Engineer: An arginine on a loop of the target, dihydrofolate reductase from Bacillales, lies against a cluster of the binder's aromatic rings. The binder is a 69-residue miniprotein.

The target sequence: MNQELKQAQPGMPAPTDKPPIVLVVAMARNRVIGADNKMPWRLPADLKHFRKVTLGHTILMGRKTFESIGKPLDRRTNVILTSQRGYAPEGCVIVHSVEEALENIPEDGLYVIGGGEVFRQVLPYADEMWVTLIDEDFEGDALFPKFALEDWILQEEREGVVDDNNKHAHTFRHYVRSRPSS

The starting binder: QSLFEELIAEVKSQPGDIAEEMLEFIEAFMEEIKDDDEDLDKDAPLLYMYYRRYYLNRRGGDDDDDDDD

Predicted complex (target, then binder):
Amino acid sequence: MNQELKQAQPGMPAPTDKPPIVLVVAMARNRVIGADNKMPWRLPADLKHFRKVTLGHTILMGRKTFESIGKPLDRRTNVILTSQRGYAPEGCVIVHSVEEALENIPEDGLYVIGGGEVFRQVLPYADEMWVTLIDEDFEGDALFPKFALEDWILQEEREGVVDDNNKHAHTFRHYVRSRPSS
Amino acid sequence: QSLFEELIAEVKSQPGDIAEEMLEFIEAFMEEIKDDDEDLDKDAPLLYMYYRRYYLNRRGGDDDDDDDD
Repeated sequence: MNQELKQAQPGMPAPTDKPPIVLVVAMARNRVIGADNKMPWRLPADLKHFRKVTLGHTILMGRKTFESIGKPLDRRTNVILTSQRGYAPEGCVIVHSVEEALENIPEDGLYVIGGGEVFRQVLPYADEMWVTLIDEDFEGDALFPKFALEDWILQEEREGVVDDNNKHAHTFRHYVRSRPSS
Repeated sequence: QSLFEELIAEVKSQPGDIAEEMLEFIEAFMEEIKDDDEDLDKDAPLLYMYYRRYYLNRRGGDDDDDDDD
């Protein structure tokens, strides 16, 4: 296993008055996410989970991730991070830096959905992660950044059902960032 | 024409194995969310996301994952 996604150590995160920055990601055991070019797995249950977690929220994604979707995700505020000046697809909010994206986080939080470069830039500021762990290695060219599991507390864990439509073993996990006592 | 009908038409225009696999995925996803305030047209962009990233790119198509231009 390339990263330690096992049970986080017990501990309570410190309360915060600021809206959370939340990462939402499905990743293989070897941290492949497929967000920039391919999704290597077929899991309708993960798409359902993604829908449930993001619905009604503001989502942040890179331009390539948006172009792989090709349309704004309905019932969400779609924010696209890009260096391209003049990029203005209908129904989307454009930001040109992570600093700009993080300036005015909505009260319910900012939900970051990829790709790998956006995850890498935002991870240091993230308060929460919703991680779907697919318990297999996959080939892929986009990776979720390495992170220190001791920095995160597992809040919820649910094993996904493997069936005819969802053939990869998978687990849904919710992590919050550990705030050690001073 | 509704966005969901456009998706279905595009999926059906693909080679038969891709069309069959994507139609099965659509059916499975809609069953997964059937009690969660689902809407064919409002949920279609999620299906487009999966269709483009999994089925079109899986054919060994033109994956260009490094272009921010």

How do they meet?

Analyst: Every structure and binding effect here is a computed prediction, not an experimental finding. That arginine is Arg42. The binder's second and third helices cover it and the target's nearby Leu47, Lys48 and Arg51.

Engineer: Binder Phe29 rests on target Leu47 and Lys48, and binder Leu46 on Leu47, Phe50, Arg51 and Leu73. What happens with Phe29 to Ile plus Leu46 to Pro?

Analyst: The modelled interface deteriorates sharply, and no reliable pose emerges. Proline may disrupt the third helix, though either swap could be responsible.

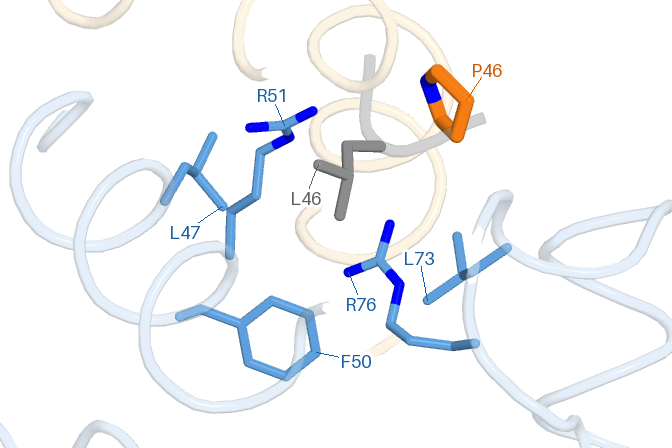
Leu46 to Pro near target Leu47, Phe50, Arg51 and Leu73, with the old side chain gray, the new one orange and target residues blue. Each close-up shows one of several predicted models, with close polar atoms joined by dashes; the text counts only contacts that most of the models share.

Engineer: Binder Tyr50 contacts target Met39, Arg42 and Leu47 and hydrogen-bonds to the backbone from Trp41 to Leu43. Binder Arg53 meets Gly34, Met39 and Ser68. What about Tyr50 to Leu with Arg53 to Ile?

Analyst: A large predicted loss. Leucine keeps only Met39 and Leu47, while isoleucine touches Lys38, Met39 and Ser68 without arginine's hydrogen bonds. Losing the ring or arginine's reach could each matter.

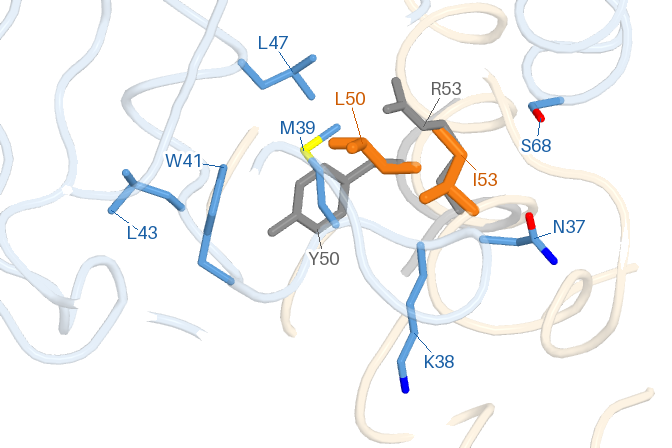
Tyr50 to Leu and Arg53 to Ile around target Lys38, Met39, Leu47 and Ser68.

Engineer: And Phe29 to Tyr alone, against target Leu47 and Lys48?

Analyst: The modelled interface deteriorates. The ring keeps both partners, but binder Glu32 loses its salt bridge to Lys48 and neighboring contacts shift. A hydroxyl may fit poorly in this greasy spot.

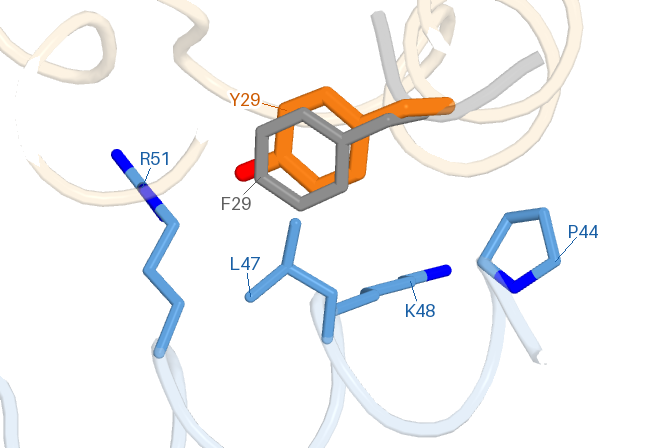
Phe29 to Tyr beside target Leu47 and Lys48.

Engineer: Binder Ala28 sits against target Pro44 and Asn165. How does Ala28 to Val fare?

Analyst: It brings a predicted loss. The partners are unchanged, so contacts don't explain it. Valine's branching may crowd the spot or strain the helix.

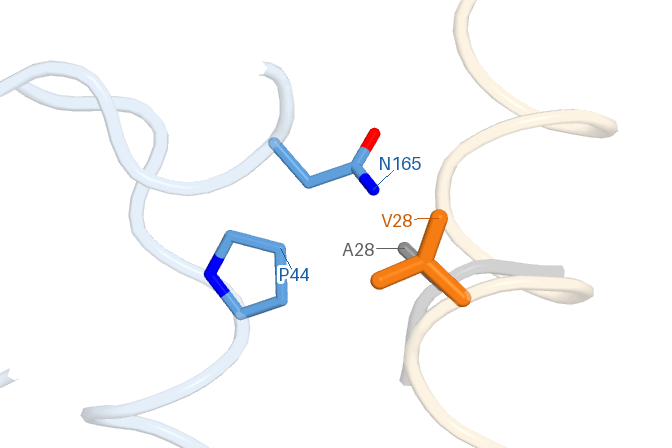
Ala28 to Val by target Pro44 and Asn165.

Engineer: What about Tyr54 to Trp, where the binder's ring lies on target Trp41 and Arg42?

Analyst: The prediction hardly moves. Tryptophan only grazes Met39, and binder Tyr55 loses its hydrogen bond to Arg42, so those contacts seem dispensable. The starting design remains the current lead.

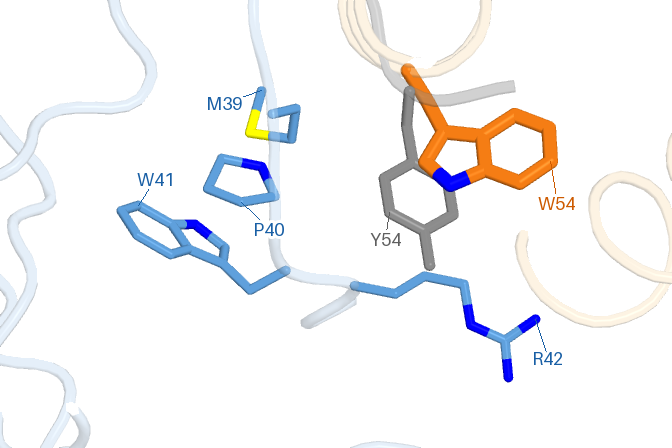
Tyr54 to Trp near target Met39, Trp41 and Arg42.

Engineer: In the binder's acidic tail, Asp63 brushes target Asn37. What does Asp63 to Tyr do?

Analyst: The modelled interface holds level. Tyrosine just skims target Lys64, probably too loosely to count.

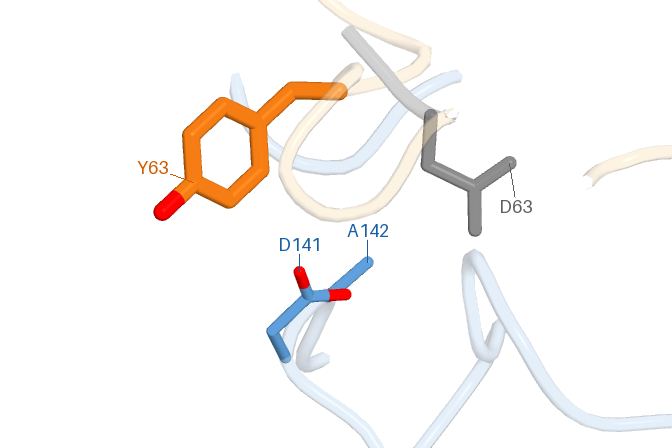
Asp63 to Tyr near target Asp141 and Ala142, with the old binder laid onto the new pose.

Engineer: Binder Glu32 touches target Ala45 and pairs with Lys48, close to the like-charged Asp163. Binder Lys42 lies on Asp74 and Arg75. Suppose we combine Glu32 to Tyr and Lys42 to Arg?

Analyst: The predicted loss is large. Tyrosine hydrogen-bonds to target Asp163 and Asn166 but cannot form the salt bridge. The new arginine pairs with Asp74 yet sits near the positive Arg75. Repulsion or bulk may outweigh the new bonds, but the swaps can't be separated.

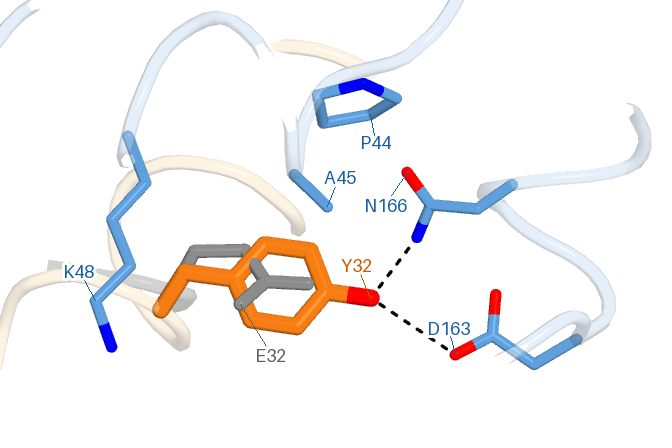
Glu32 to Tyr among target Lys48, Asp163 and Asn166.

Engineer: Binder Gly61 has no lasting contact with the target. What about Gly61 to Leu?

Analyst: Essentially no predicted change. Leucine reaches target Ser68, while binder Tyr50 slips off Arg42, perhaps cancelling any benefit.

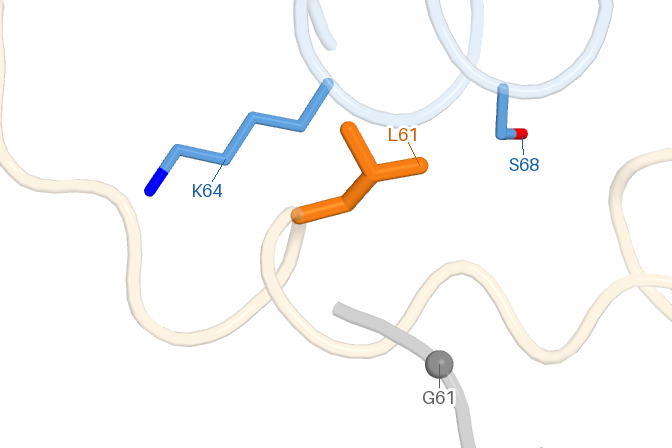
Gly61 to Leu near target Lys64 and Ser68, with the old binder laid onto the new pose.

Engineer: How does Phe29 to Met do, in place of the ring on target Leu47 and Lys48?

Analyst: The modelled interface deteriorates severely, leaving no dependable pose. Methionine is hydrophobic but flexible, so this spot probably needs a rigid, flat, nonpolar side chain.

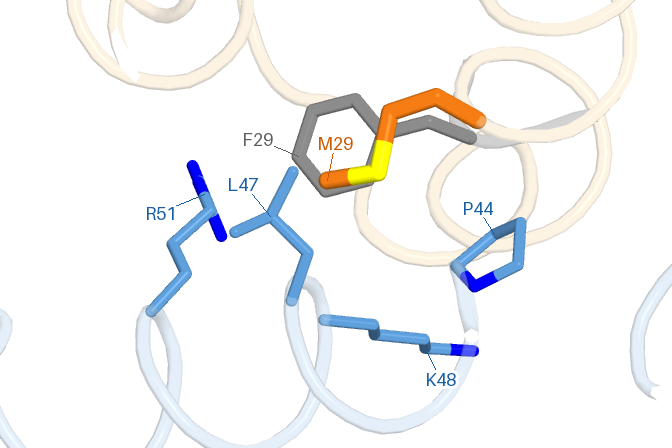
Phe29 to Met by target Leu47 and Lys48.

Engineer: And Asp65 to Gly, where the binder's tail grazes target Lys64?

Analyst: The predicted result is about the same. Glycine makes glancing contact with target Asp36 and Lys64, suggesting this one charge contributes little.

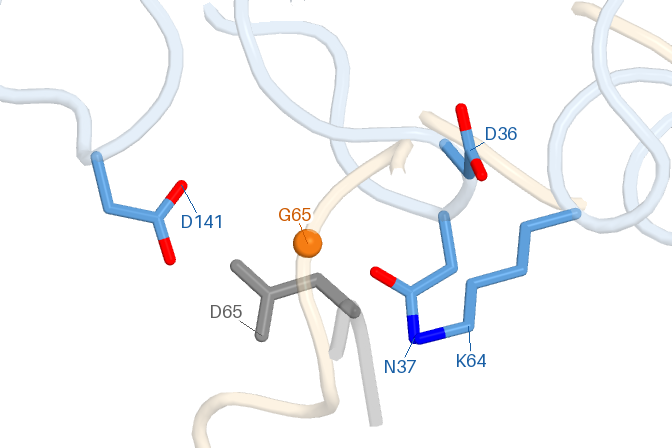
Asp65 to Gly near target Asp36 and Lys64.

Engineer: Binder Pro45 rests on target Leu73, and binder Lys42 on Asp74 and Arg75. What comes of Pro45 to Phe with Lys42 to Arg?

Analyst: A large predicted loss, with no trustworthy pose. Phenylalanine may be too bulky there. Both variants carrying this arginine fare badly, but neither isolates it.

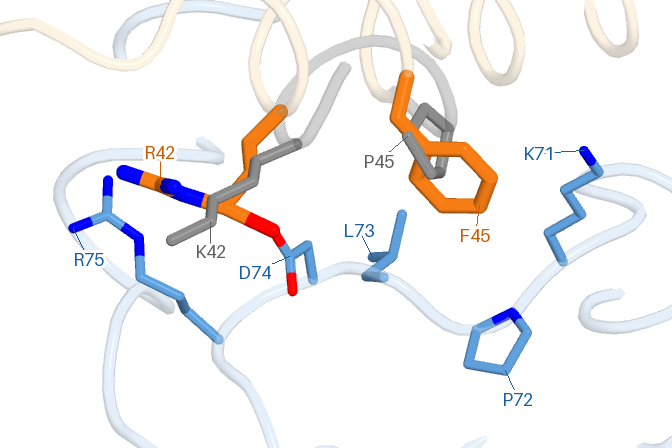
Pro45 to Phe and Lys42 to Arg along target Lys71 to Arg75.

Engineer: Binder Tyr48 leans on target Lys71, and Asp65 skims Lys64. What about Tyr48 to Ala plus Asp65 to Trp?

Analyst: The modelled interface deteriorates greatly. Alanine only brushes target Ser68 and Ile69, and tryptophan grazes Lys64, Ser83 and Glu117. Lost packing or an awkwardly bulky tail could be the cause.

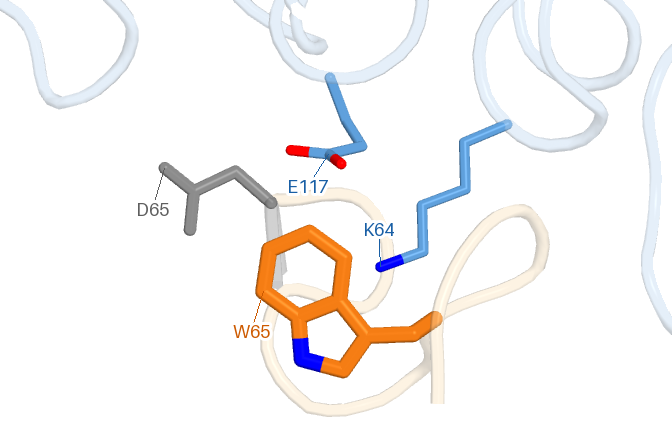
Asp65 to Trp near target Lys64 and Glu117, with the old binder laid onto the new pose.

Engineer: And Tyr48 to Val alone, at that same contact with target Lys71?

Analyst: No appreciable predicted change. Valine leaves Lys71 and lightly touches Ile69, so the ring seems optional. The previous loss may therefore reflect alanine's smallness, the tryptophan, or both.

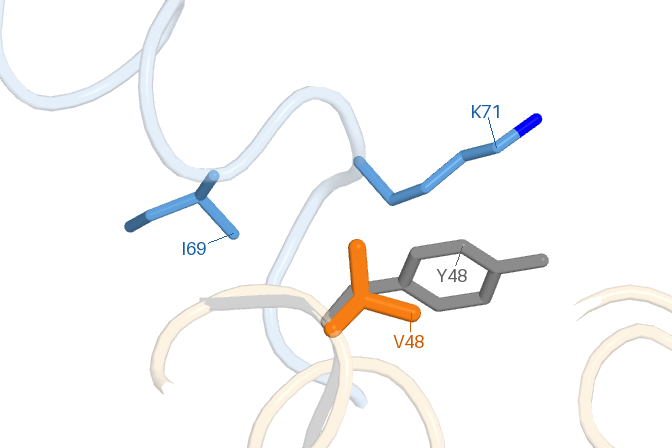
Tyr48 to Val near target Ile69 and Lys71.

Engineer: Binder Glu38 grazes target Arg51, and Asp63 grazes Asn37. What happens with Glu38 to Val and Asp63 to Ser?

Analyst: The modelled interface improves, and this variant becomes the current lead. Valine still only brushes Arg51, and serine has no steady partner. Binder Asp36 trades a backbone hydrogen bond for a salt bridge with Arg51, while Glu32 gains Pro44 and loses its Lys48 salt bridge. The benefit may be indirect, and neither swap can take sole credit.

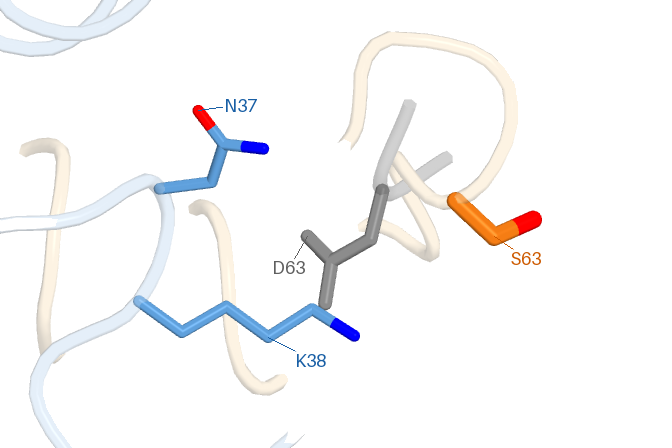
Asp63 to Ser near target Asn37 and Lys38.

Engineer: In this lead, binder Tyr50 touches target Met39 and Leu47 and hydrogen-bonds to Leu43's backbone. Phe29 still meets Leu47 and Lys48. What about Phe29 to Met with Tyr50 to Arg?

Analyst: A heavy predicted loss, with no credible pose. Methionine alone did as much to the starting design, so this says little about arginine, though a charge would seem ill suited here.

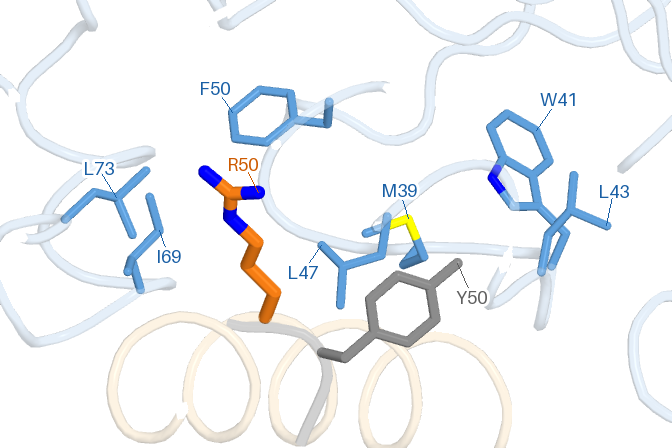
Tyr50 to Arg near target Met39, Leu43 and Leu47, with the variant laid onto the earlier design's pose.

Engineer: Binder Asp64 has a fleeting contact with target Lys64. How about Asp64 to Gly?

Analyst: The modelled interface is effectively unchanged. Glycine finds no steady partner, consistent with a loosely held tail.

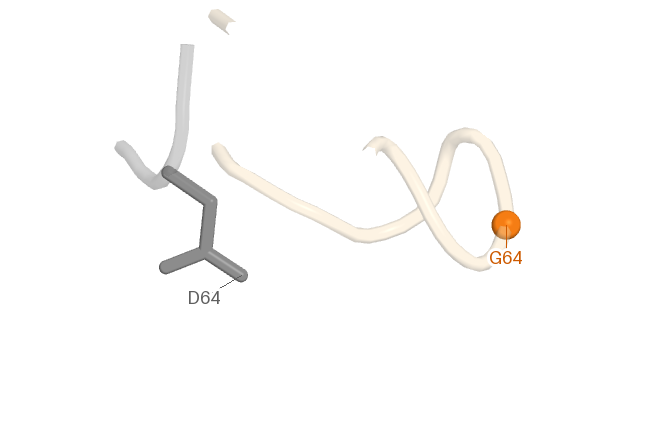
Asp64 to Gly, with the old binder laid onto the new pose and no target residue close enough to draw.

Engineer: And Tyr50 to Phe, where the binder's tyrosine meets target Met39, Leu47 and the Leu43 backbone?

Analyst: A predicted gain, and the swap is kept. Phenylalanine sits against Met39 and Arg42, without the hydrogen bond or the Leu47 contact, and binder Glu21 gains a backbone hydrogen bond with Arg42. The ring seems to be what counts, and it may settle better without a hydroxyl to satisfy.

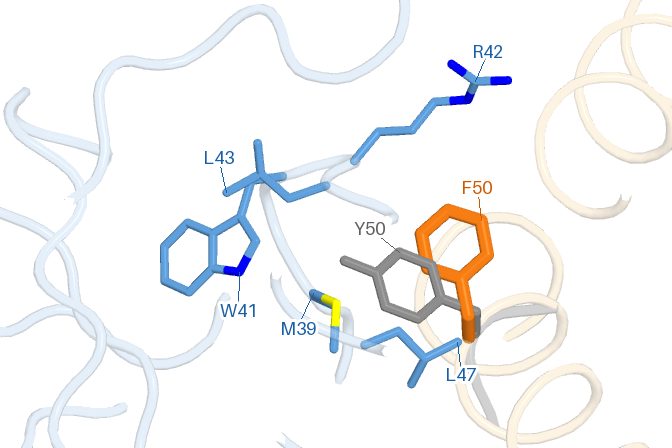
Tyr50 to Phe among target Met39, Arg42, Leu43 and Leu47.

Engineer: Which design comes out best overall?

Analyst: That one, carrying Glu38 to Val, Asp63 to Ser and Tyr50 to Phe. Its interface is confidently modelled and shows a large predicted gain over the start.

The final binder: QSLFEELIAEVKSQPGDIAEEMLEFIEAFMEEIKDDDVDLDKDAPLLYMFYRRYYLNRRGGDSDDDDDD

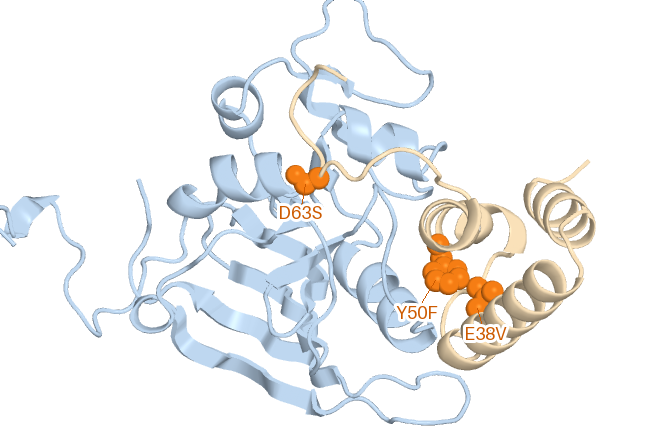
The whole final complex, target pale blue and binder pale orange, with side chains that differ from the start as orange spheres.

Engineer: So what does this target want from a binder?

Analyst: The predictions favor nonpolar rings at binder positions 29 and 50, the first on target Leu47 and Lys48, the second on Met39 and Arg42. They favor a small alanine at 28, against target Pro44. Binder Phe25 and Leu46 complete the hydrophobic patch, and Asp36 and Asp43 pair with target Arg51, though none of these is tested alone. Binder positions 48 and 54 and the tail tolerate some change.

The predictions argue against tyrosine or methionine at 29 and valine at 28. Proline at 46, arginine at 42 and bulky residues at 32 or 45 are suspect, but only from paired swaps. Extra hydrogen bonds are no guarantee of a predicted gain, and well-fitted nonpolar packing appears to matter more.